Scientist: A tryptophan sits in a loop at this site on acylphosphatase from an unclassified Nitratiruptor, and a 93-residue minibinder lies against it.

The target sequence is MKNCRCRVYGRVQGVWFRKFTQNIANELGVSGWVRNMPDGSVEIEASMPKNVWPKFYEAIKQGPPLARVDRIEVEDIDKSYSGGFEVVR

The starting binder is SSEEEEILAVIAEAVKNVKGLSEDQAKRLRERLIRAYREGTGDFKNMPSLSEIRRLLVVEGNPEAVIKAVEQRRNRIANAVEDLTDEILEEDQ

The predicted pose of the binder on its target:
Amino acid sequence: MKNCRCRVYGRVQGVWFRKFTQNIANELGVSGWVRNMPDGSVEIEASMPKNVWPKFYEAIKQGPPLARVDRIEVEDIDKSYSGGFEVVR
Amino acid sequence: SSEEEEILAVIAEAVKNVKGLSEDQAKRLRERLIRAYREGTGDFKNMPSLSEIRRLLVVEGNPEAVIKAVEQRRNRIANAVEDLTDEILEEDQ
């Protein structure tokens, strides 16, 4: 299993990035959450099979049509998620 | 009156641009956005005003601060649209 935290920088708030992430996660069977951060970035914590990770990462890197993803910071975490993928408001 | 008139126009345009809403849903979204703005709640809390942005431009002449404040204002309005749209869609399911 891949358990990670991603911090996504760029024009990523106000472009439906959180909903886009949830839709991708539901399609790929990724569990966790996504939220907007006060500094204008988006934070994701997610759990998925390791073979799913490249697909999830590439989708996040591309983002929805109006987004511009400049940088993604990724780190492994000990926390593991199961069930669905939630948008945190 | 001029700043509120401007934000009401921005809200009306933003609601028009949300795809897939019924007329009733769009009306409810607009009403919730206006209420949240007037109450200064949710995403509108501490949103930079147009007056403050003009002051940063005219008095301080700080382009980085102006850009940051404009981005914050844009993000706050857009985030409110997203959050309240999702609330309405979830309520109607």
């Amino acid at each position: 299993m891949k358990n990670c935290r991603c911090r996504v920088y760029g024009r990523v708030q106000g472009v439906w990035f959180r909903k886009f992430t949830q839709n991708i996660a539901n399609e790929l069977g990724v569990s966790g959450w996504v939220r907007n951060m006060p500094d204008g970035s988006v934070e994701i914590e997610a759990s998925m099979p390791k073979n799913v990770w490249p697909k999830f990462y590439e989708a996040i890197k591309q983002g929805p049509p109006l987004a511009r993803v400049d940088r993604i910071e990724v780190e492994d975490i000990d926390k593991s998620y199961s069930g669905g993928f939630e948008v945190v408001r | 009156s001029s700043e509120e008139e401007e934000i009401l126009a921005v809200i009306a345009e933003a609601v028009k641009n949300v795809k897939g809403l019924s007329e009733d849903q769009a009306k409810r979204l607009r009403e919730r956005l206006i209420r949240a703005y007037r109450e200064g709640t949710g995403d509108f809390k501490n949103m930079p005003s147009l007056s403050e942005i003009r002051r940063l431009l005219v008095v301080e002449g700080n382009p980085e601060a102006v850009i940051k404040a404009v981005e914050q204002r844009r993000n706050r309005i857009a985030n409110a649209v997203e959050d309240l749209t999702d609330e309405i869609l979830e309520e109607d399911q």

How do they meet?

Colleague: Every structure and outcome here is a prediction, and experiments might disagree. The binder's fourth helix crosses the target loop running from Gln13 to that tryptophan, Trp16. Nearby are the target's Asn36 and its positively charged Arg11, Arg18, Lys19 and Arg89. Each trial makes replacements in the best design so far, the reference, and is compared with it.

Scientist: What happens with E82Y and D86Q, both in that helix?

Colleague: Predicted affinity is far lower, with no reliable pose. Binder Glu82 hydrogen-bonded to the backbone of target Val15 and Trp16 and formed a salt bridge with Arg18, while binder Asp86 paired with Lys19 and Arg89. Neutral side chains cannot supply those charge pairs.

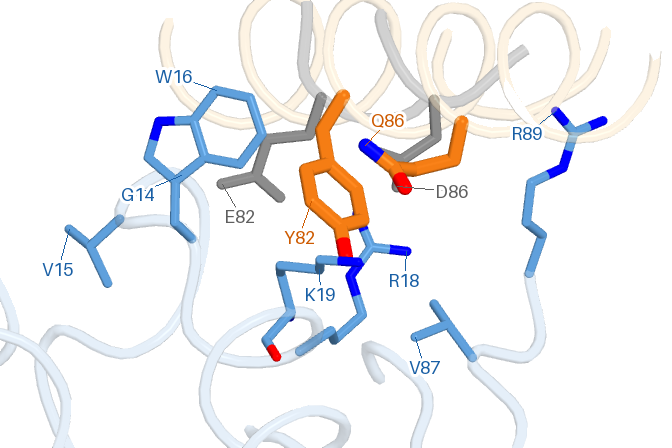
E82Y and D86Q near target Trp16, Arg18, Lys19 and Arg89, with old side chains gray, new ones orange and target residues blue. The close-ups each come from a single predicted structure, whose polar contacts are dashed; the text goes by what most predictions agree on, which may be fewer bonds.

Scientist: And R74Y, E82W and D83Q?

Colleague: Binding is far less likely, by the model, and placement is uncertain. Binder Arg74 lay near the like-charged target Arg11, but any relief there is probably outweighed by losing Glu82 and Asp83, both partners of target Arg18.

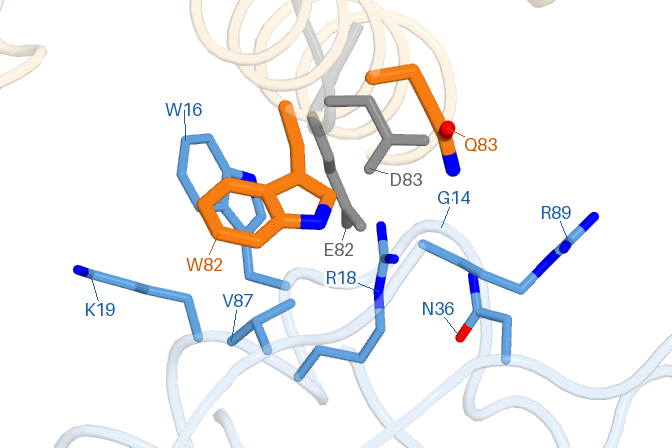
E82W and D83Q near target Trp16, Arg18 and Arg89.

Scientist: What about V70L with D86E?

Colleague: This is a better predicted binder and becomes the reference. The longer Glu86 keeps the salt bridge to target Lys19 and rests against it and Trp16, giving up Arg89. Position 70 makes no steady contact either way, though it may contribute.

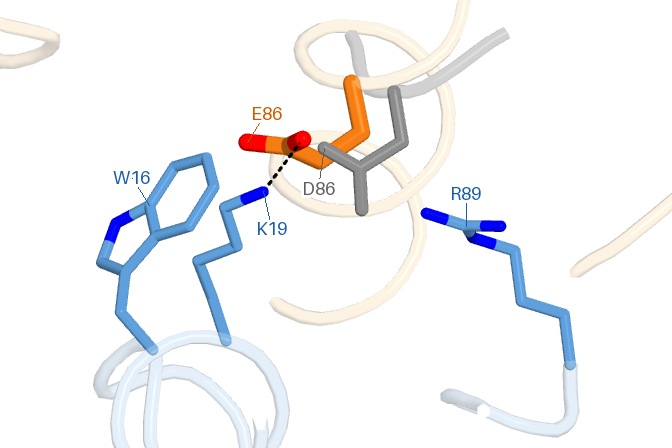
D86E beside target Trp16, Lys19 and Arg89.

Scientist: Then T41S, in a binder loop, with K68E and E86D?

Colleague: Predicted binding is weaker. Asp86 pairs with target Arg89 but lets go of Lys19 and Trp16. Positions 41 and 68 have no lasting target contact.

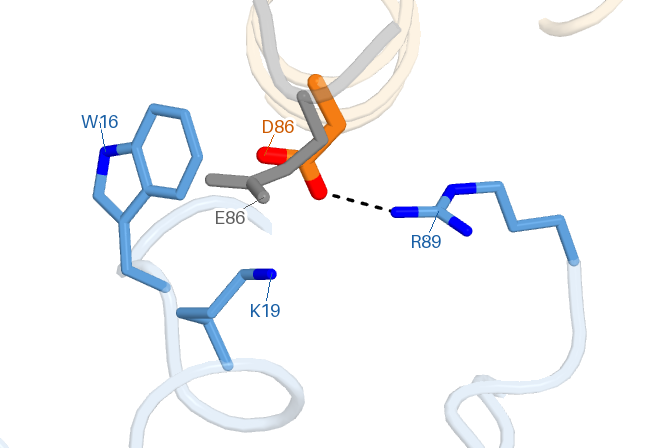
E86D beside target Trp16, Lys19 and Arg89.

Scientist: How do V81D and E82D fare?

Colleague: They make a much poorer predicted binder, without a dependable pose. Aspartate keeps Glu82's charge but may be too short to reach the target's loop backbone. Val81 had no steady contact, yet a charge there could also disturb the helix.

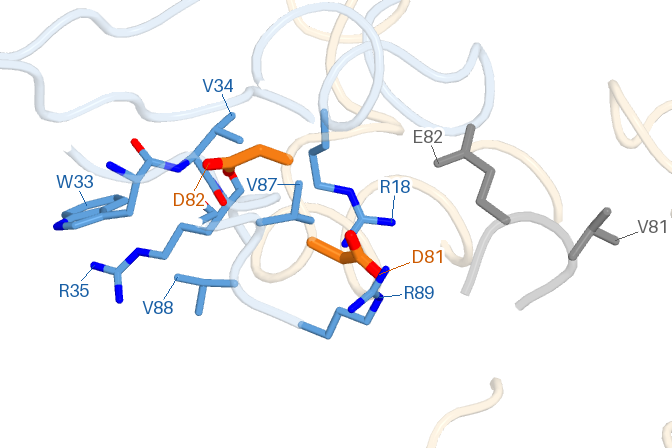
V81D and E82D laid onto the reference pose, with target Arg18, Arg35 and Arg89.

Scientist: And K68E, A78G and E86D?

Colleague: Predicted affinity is far higher, making this the reference. Gly78 only grazes target Gly14, where alanine packed, and Asp86 pairs with Lys19 and Arg89. Binder Val18 now meets Trp16, Glu71 pairs with Arg11, and Asn75 rests on Gln13. Removing the methyl may let the helix settle closer, though no trial isolates A78G.

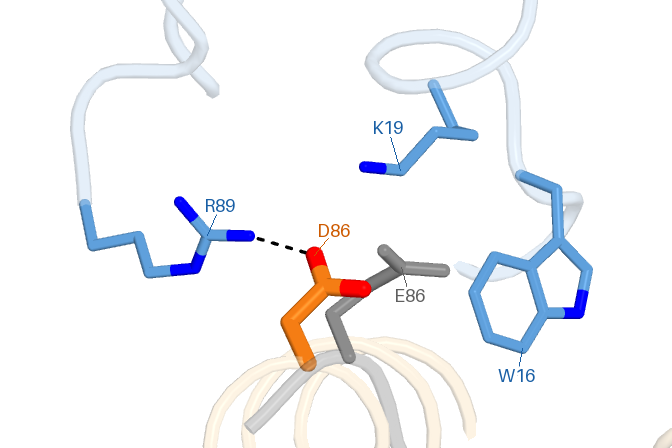
E86D with target Trp16, Lys19 and Arg89.

Scientist: What comes of V18Q, in a binder loop, with E71D, N79D and V81I?

Colleague: Predicted binding is much weaker. Gln18 hardly reaches target Trp16, Ile81 loses a faint touch on it, and the shorter Asp71 loses Arg11. Asp79 keeps Asn79's hydrogen bonds to Gly14 and Asn36 but trades Gln13 for a salt bridge with Arg18. Binder Arg76 picks up Gln13, apparently without compensating.

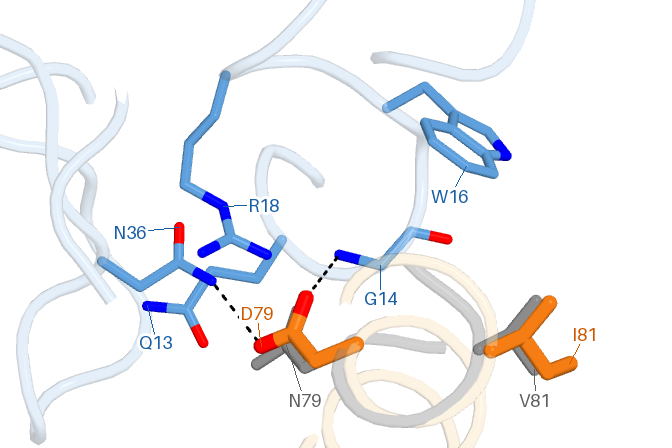
N79D and V81I near target Gln13, Trp16, Arg18 and Asn36.

Scientist: What about A9S, in the first helix, with T41S, R76H and D86E?

Colleague: This design is more likely to bind, by the model, and all four replacements carry forward. Glu86 lies against target Lys19 and Arg89, keeping a salt bridge only with Lys19. The other positions make no steady contact, so the contacts leave the gain unexplained.

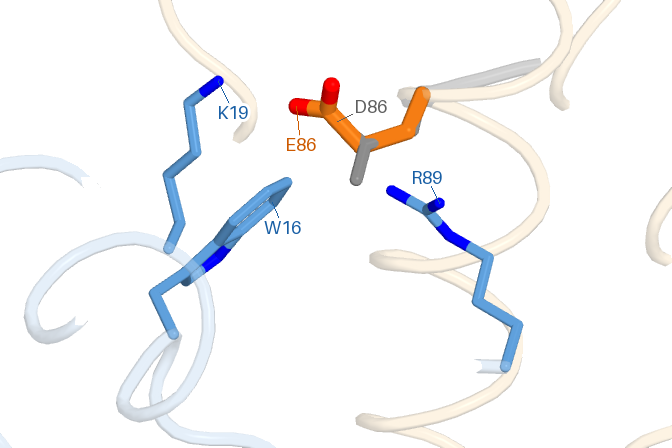
D86E with target Trp16, Lys19 and Arg89.

Scientist: And E71R, E82R and E86S?

Colleague: Predicted affinity is far lower, and no clear pose emerges. These glutamates paired with target Arg11, Arg18 and Lys19, respectively. The new arginines would probably repel that positive surface.

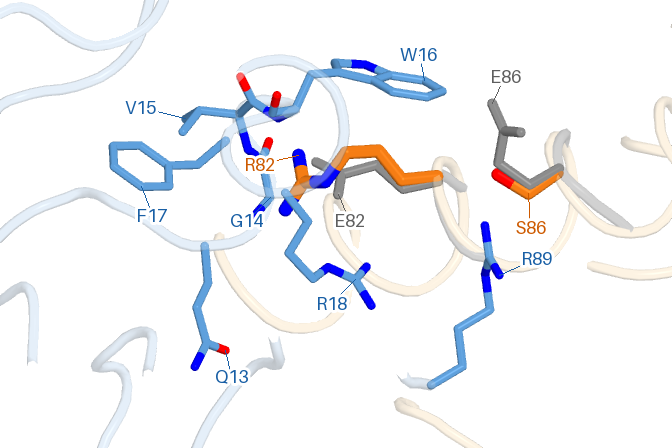
E82R and E86S laid onto the reference pose, near target Trp16, Arg18 and Arg89.

Scientist: How about E71H, N75R, D83A and E86Y?

Colleague: The result is a far poorer predicted binder, with no trustworthy placement. It removes acids that paired with target Arg11, Arg18, Lys19 and Arg89, and adds a long, positive side chain where Asn75 met Gln13.

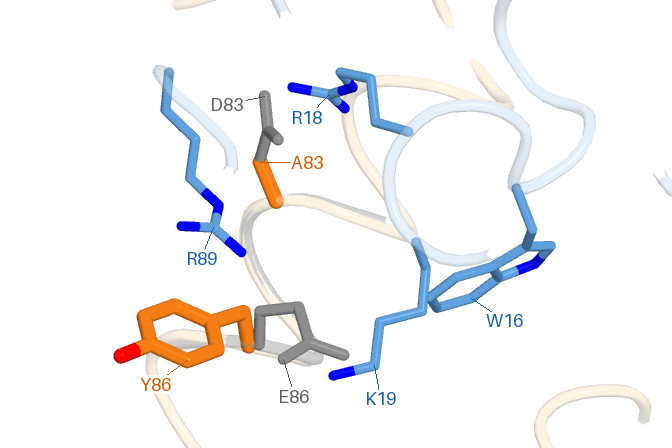
D83A and E86Y laid onto the reference pose, near target Arg18, Lys19 and Arg89.

Scientist: What do G78T and N79Y do?

Colleague: They make binding much less likely, by the model, and leave the pose unresolved. Threonine may crowd target Gly14, and tyrosine is probably too large to reproduce Asn79's hydrogen bonds to Gln13, Asn36 and the Gly14 backbone.

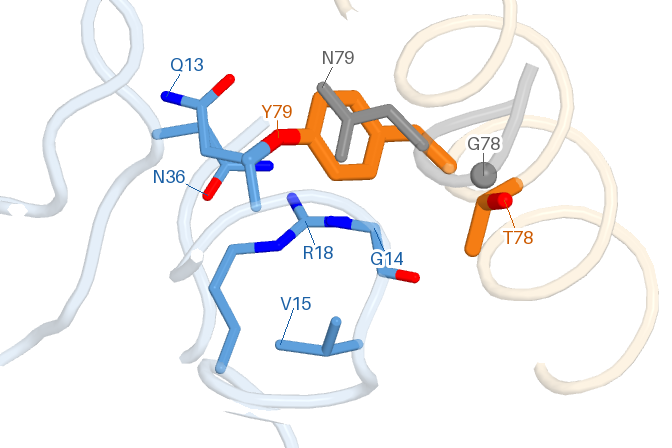
G78T and N79Y near target Gln13, Gly14 and Asn36.

Scientist: And R74N with E90R, near the helix's end?

Colleague: Predicted binding is weaker. Despite their like charges, binder Arg74 packed against target Arg11, and it hydrogen-bonded to the Gln13 backbone. Asn74 does neither, and Glu71 loses Arg11 too. Position 90 goes from pairing with target Arg89 to facing it with the same charge.

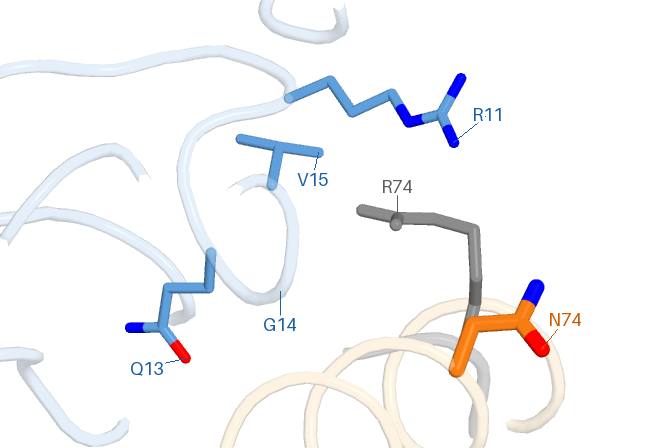
R74N near target Arg11 and Gln13.

Scientist: What about E71L, E82D, D83N and E90D?

Colleague: Predicted affinity is much lower, with no reliable pose. Leu71 and Asn83 cannot form the earlier salt bridges to the target's arginines, and the shortened acids at 82 and 90 may fall short of their partners.

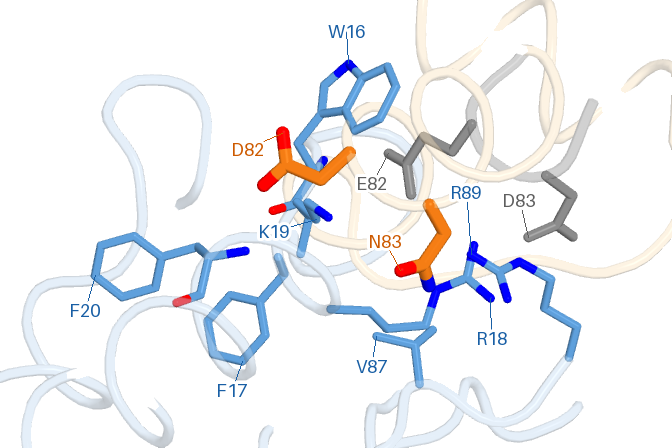
E82D and D83N laid onto the reference pose, near target Trp16, Arg18 and Arg89.

Scientist: And E82M with D83E?

Colleague: This is a much poorer predicted binder, and its position is uncertain. Methionine has roughly Glu82's reach but no carboxylate for the target's loop backbone or Arg18. Glu83 stays acidic, though its extra length could also matter.

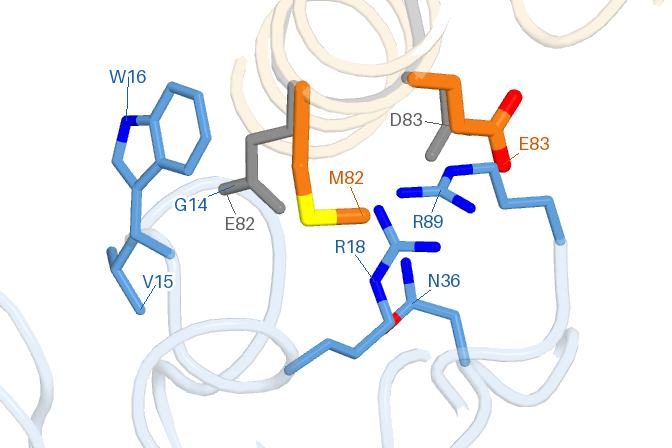
E82M and D83E laid onto the reference pose, near target Val15, Trp16 and Arg18.

Scientist: How do V18E and R74L compare?

Colleague: Predicted binding is far weaker. Both positions lose their target contacts, as do Glu71 with Arg11, Asn75 with Gln13, and Glu82's packing with Gly14. The binder's own Lys19 and Glu86 now touch target Trp16, which suggests a shifted helix.

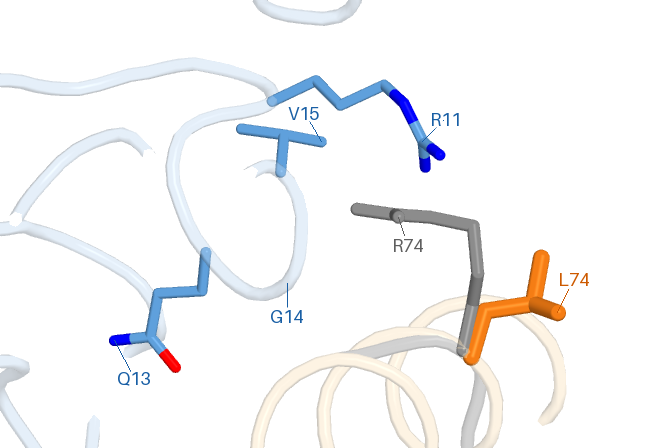
R74L near target Arg11, Gln13 and Gly14.

Scientist: Then E71M, N79S, E82L and E86H?

Colleague: By the model, binding is far less likely, and no pose is convincing. The acids facing target Arg11, Arg18 and Lys19 are gone, and serine is probably too short to span Gln13 and Asn36 as Asn79 did.

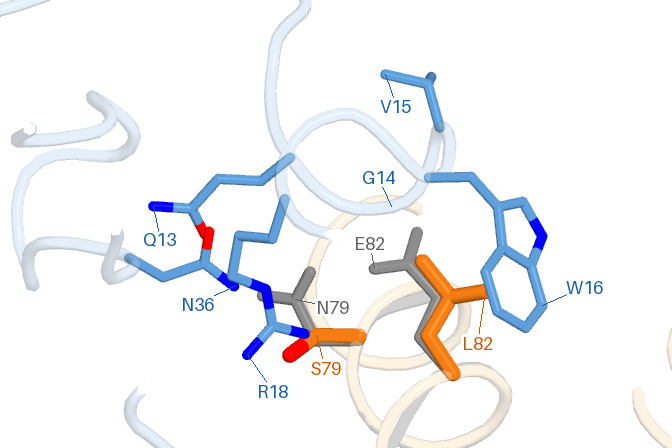
N79S and E82L laid onto the reference pose, near target Gln13, Trp16, Arg18 and Asn36.

Scientist: What about E71Q, N75M, N79Q and D83W?

Colleague: Predicted affinity is far lower, without a dependable pose. Glu82 remains, but the salt bridges from 71 and 83 cannot form, and longer side chains at 75 and 79 may fit poorly around target Gln13.

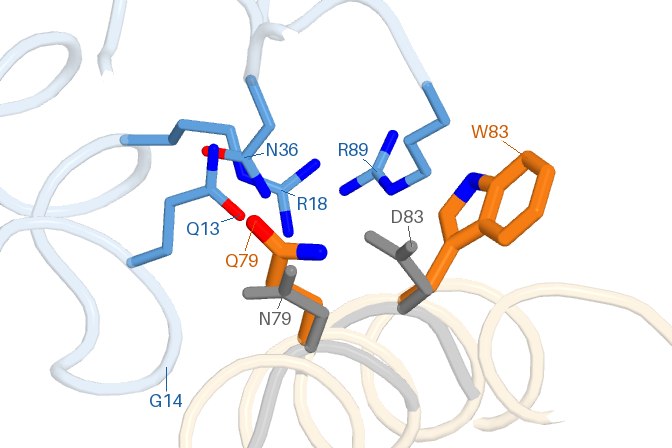
N79Q and D83W laid onto the reference pose, near target Gln13, Arg18, Asn36 and Arg89.

Scientist: And R74K, G78A and D83N?

Colleague: Predicted binding is much weaker. Lys74 loses arginine's contacts, and Asn83 swaps its salt bridges for a hydrogen bond to target Arg18, which Glu86 now pairs with. Ala78 packs on Gly14, while Asn75 loses Gln13 and Asn79 loses Gln13 and Asn36, perhaps because the methyl props the helix away.

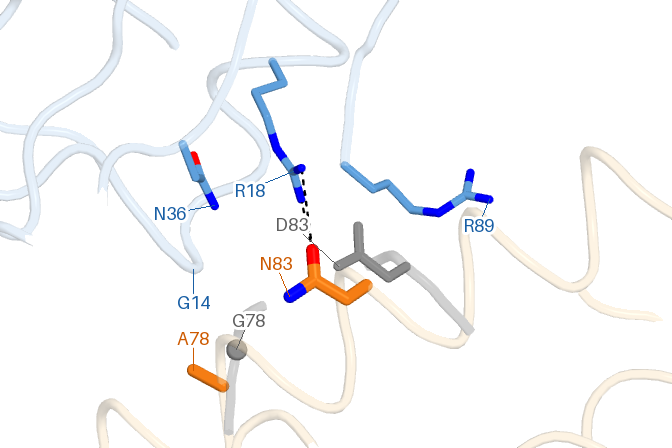
G78A and D83N near target Gly14, Arg18, Asn36 and Arg89.

Scientist: Which design comes out best overall?

Colleague: The one carrying A9S, T41S, K68E, V70L, R76H, A78G and D86E. It is a far better predicted binder than the start, with a confidently modelled interface.

Its sequence is SSEEEEILSVIAEAVKNVKGLSEDQAKRLRERLIRAYREGSGDFKNMPSLSEIRRLLVVEGNPEAVIEALEQRRNHIGNAVEDLTEEILEEDQ

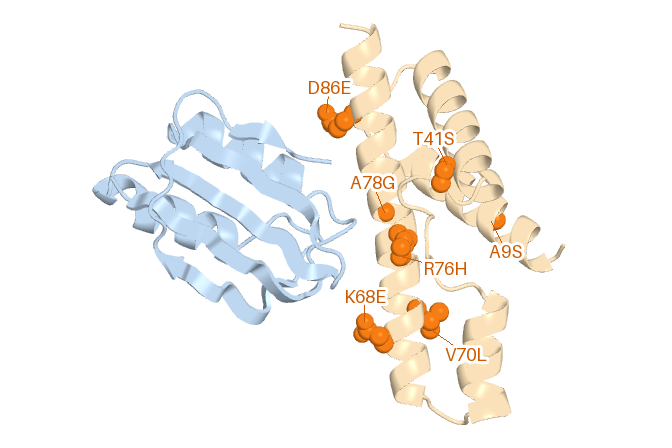
The final complex, with the target pale blue, the binder pale orange and side chains that differ from the start as orange spheres.

Scientist: So what does this target want?

Colleague: The predictions favor a helix of acids facing its positive charges. Binder Glu82 appears central, reaching both the loop backbone and Arg18. Glu71 meets target Arg11, Asp83 meets Arg18 and Arg89, and Glu90 meets Arg89. At 86, either acid can pair with Lys19, depending on the surrounding design.

They also favor glycine at 78 opposite target Gly14, Asn79 for hydrogen bonds to the loop and Asn36, and Arg74 and Asn75 beside Gln13. Binder Val18 and Thr85 give target Trp16 small surfaces to pack on.

Because the replacements came in groups, each preference is an inference. Still, the predictions argue against neutralizing or reversing that row of acids, shortening Glu82, replacing Arg74 merely for its charge, or adding bulk at 78 and 79.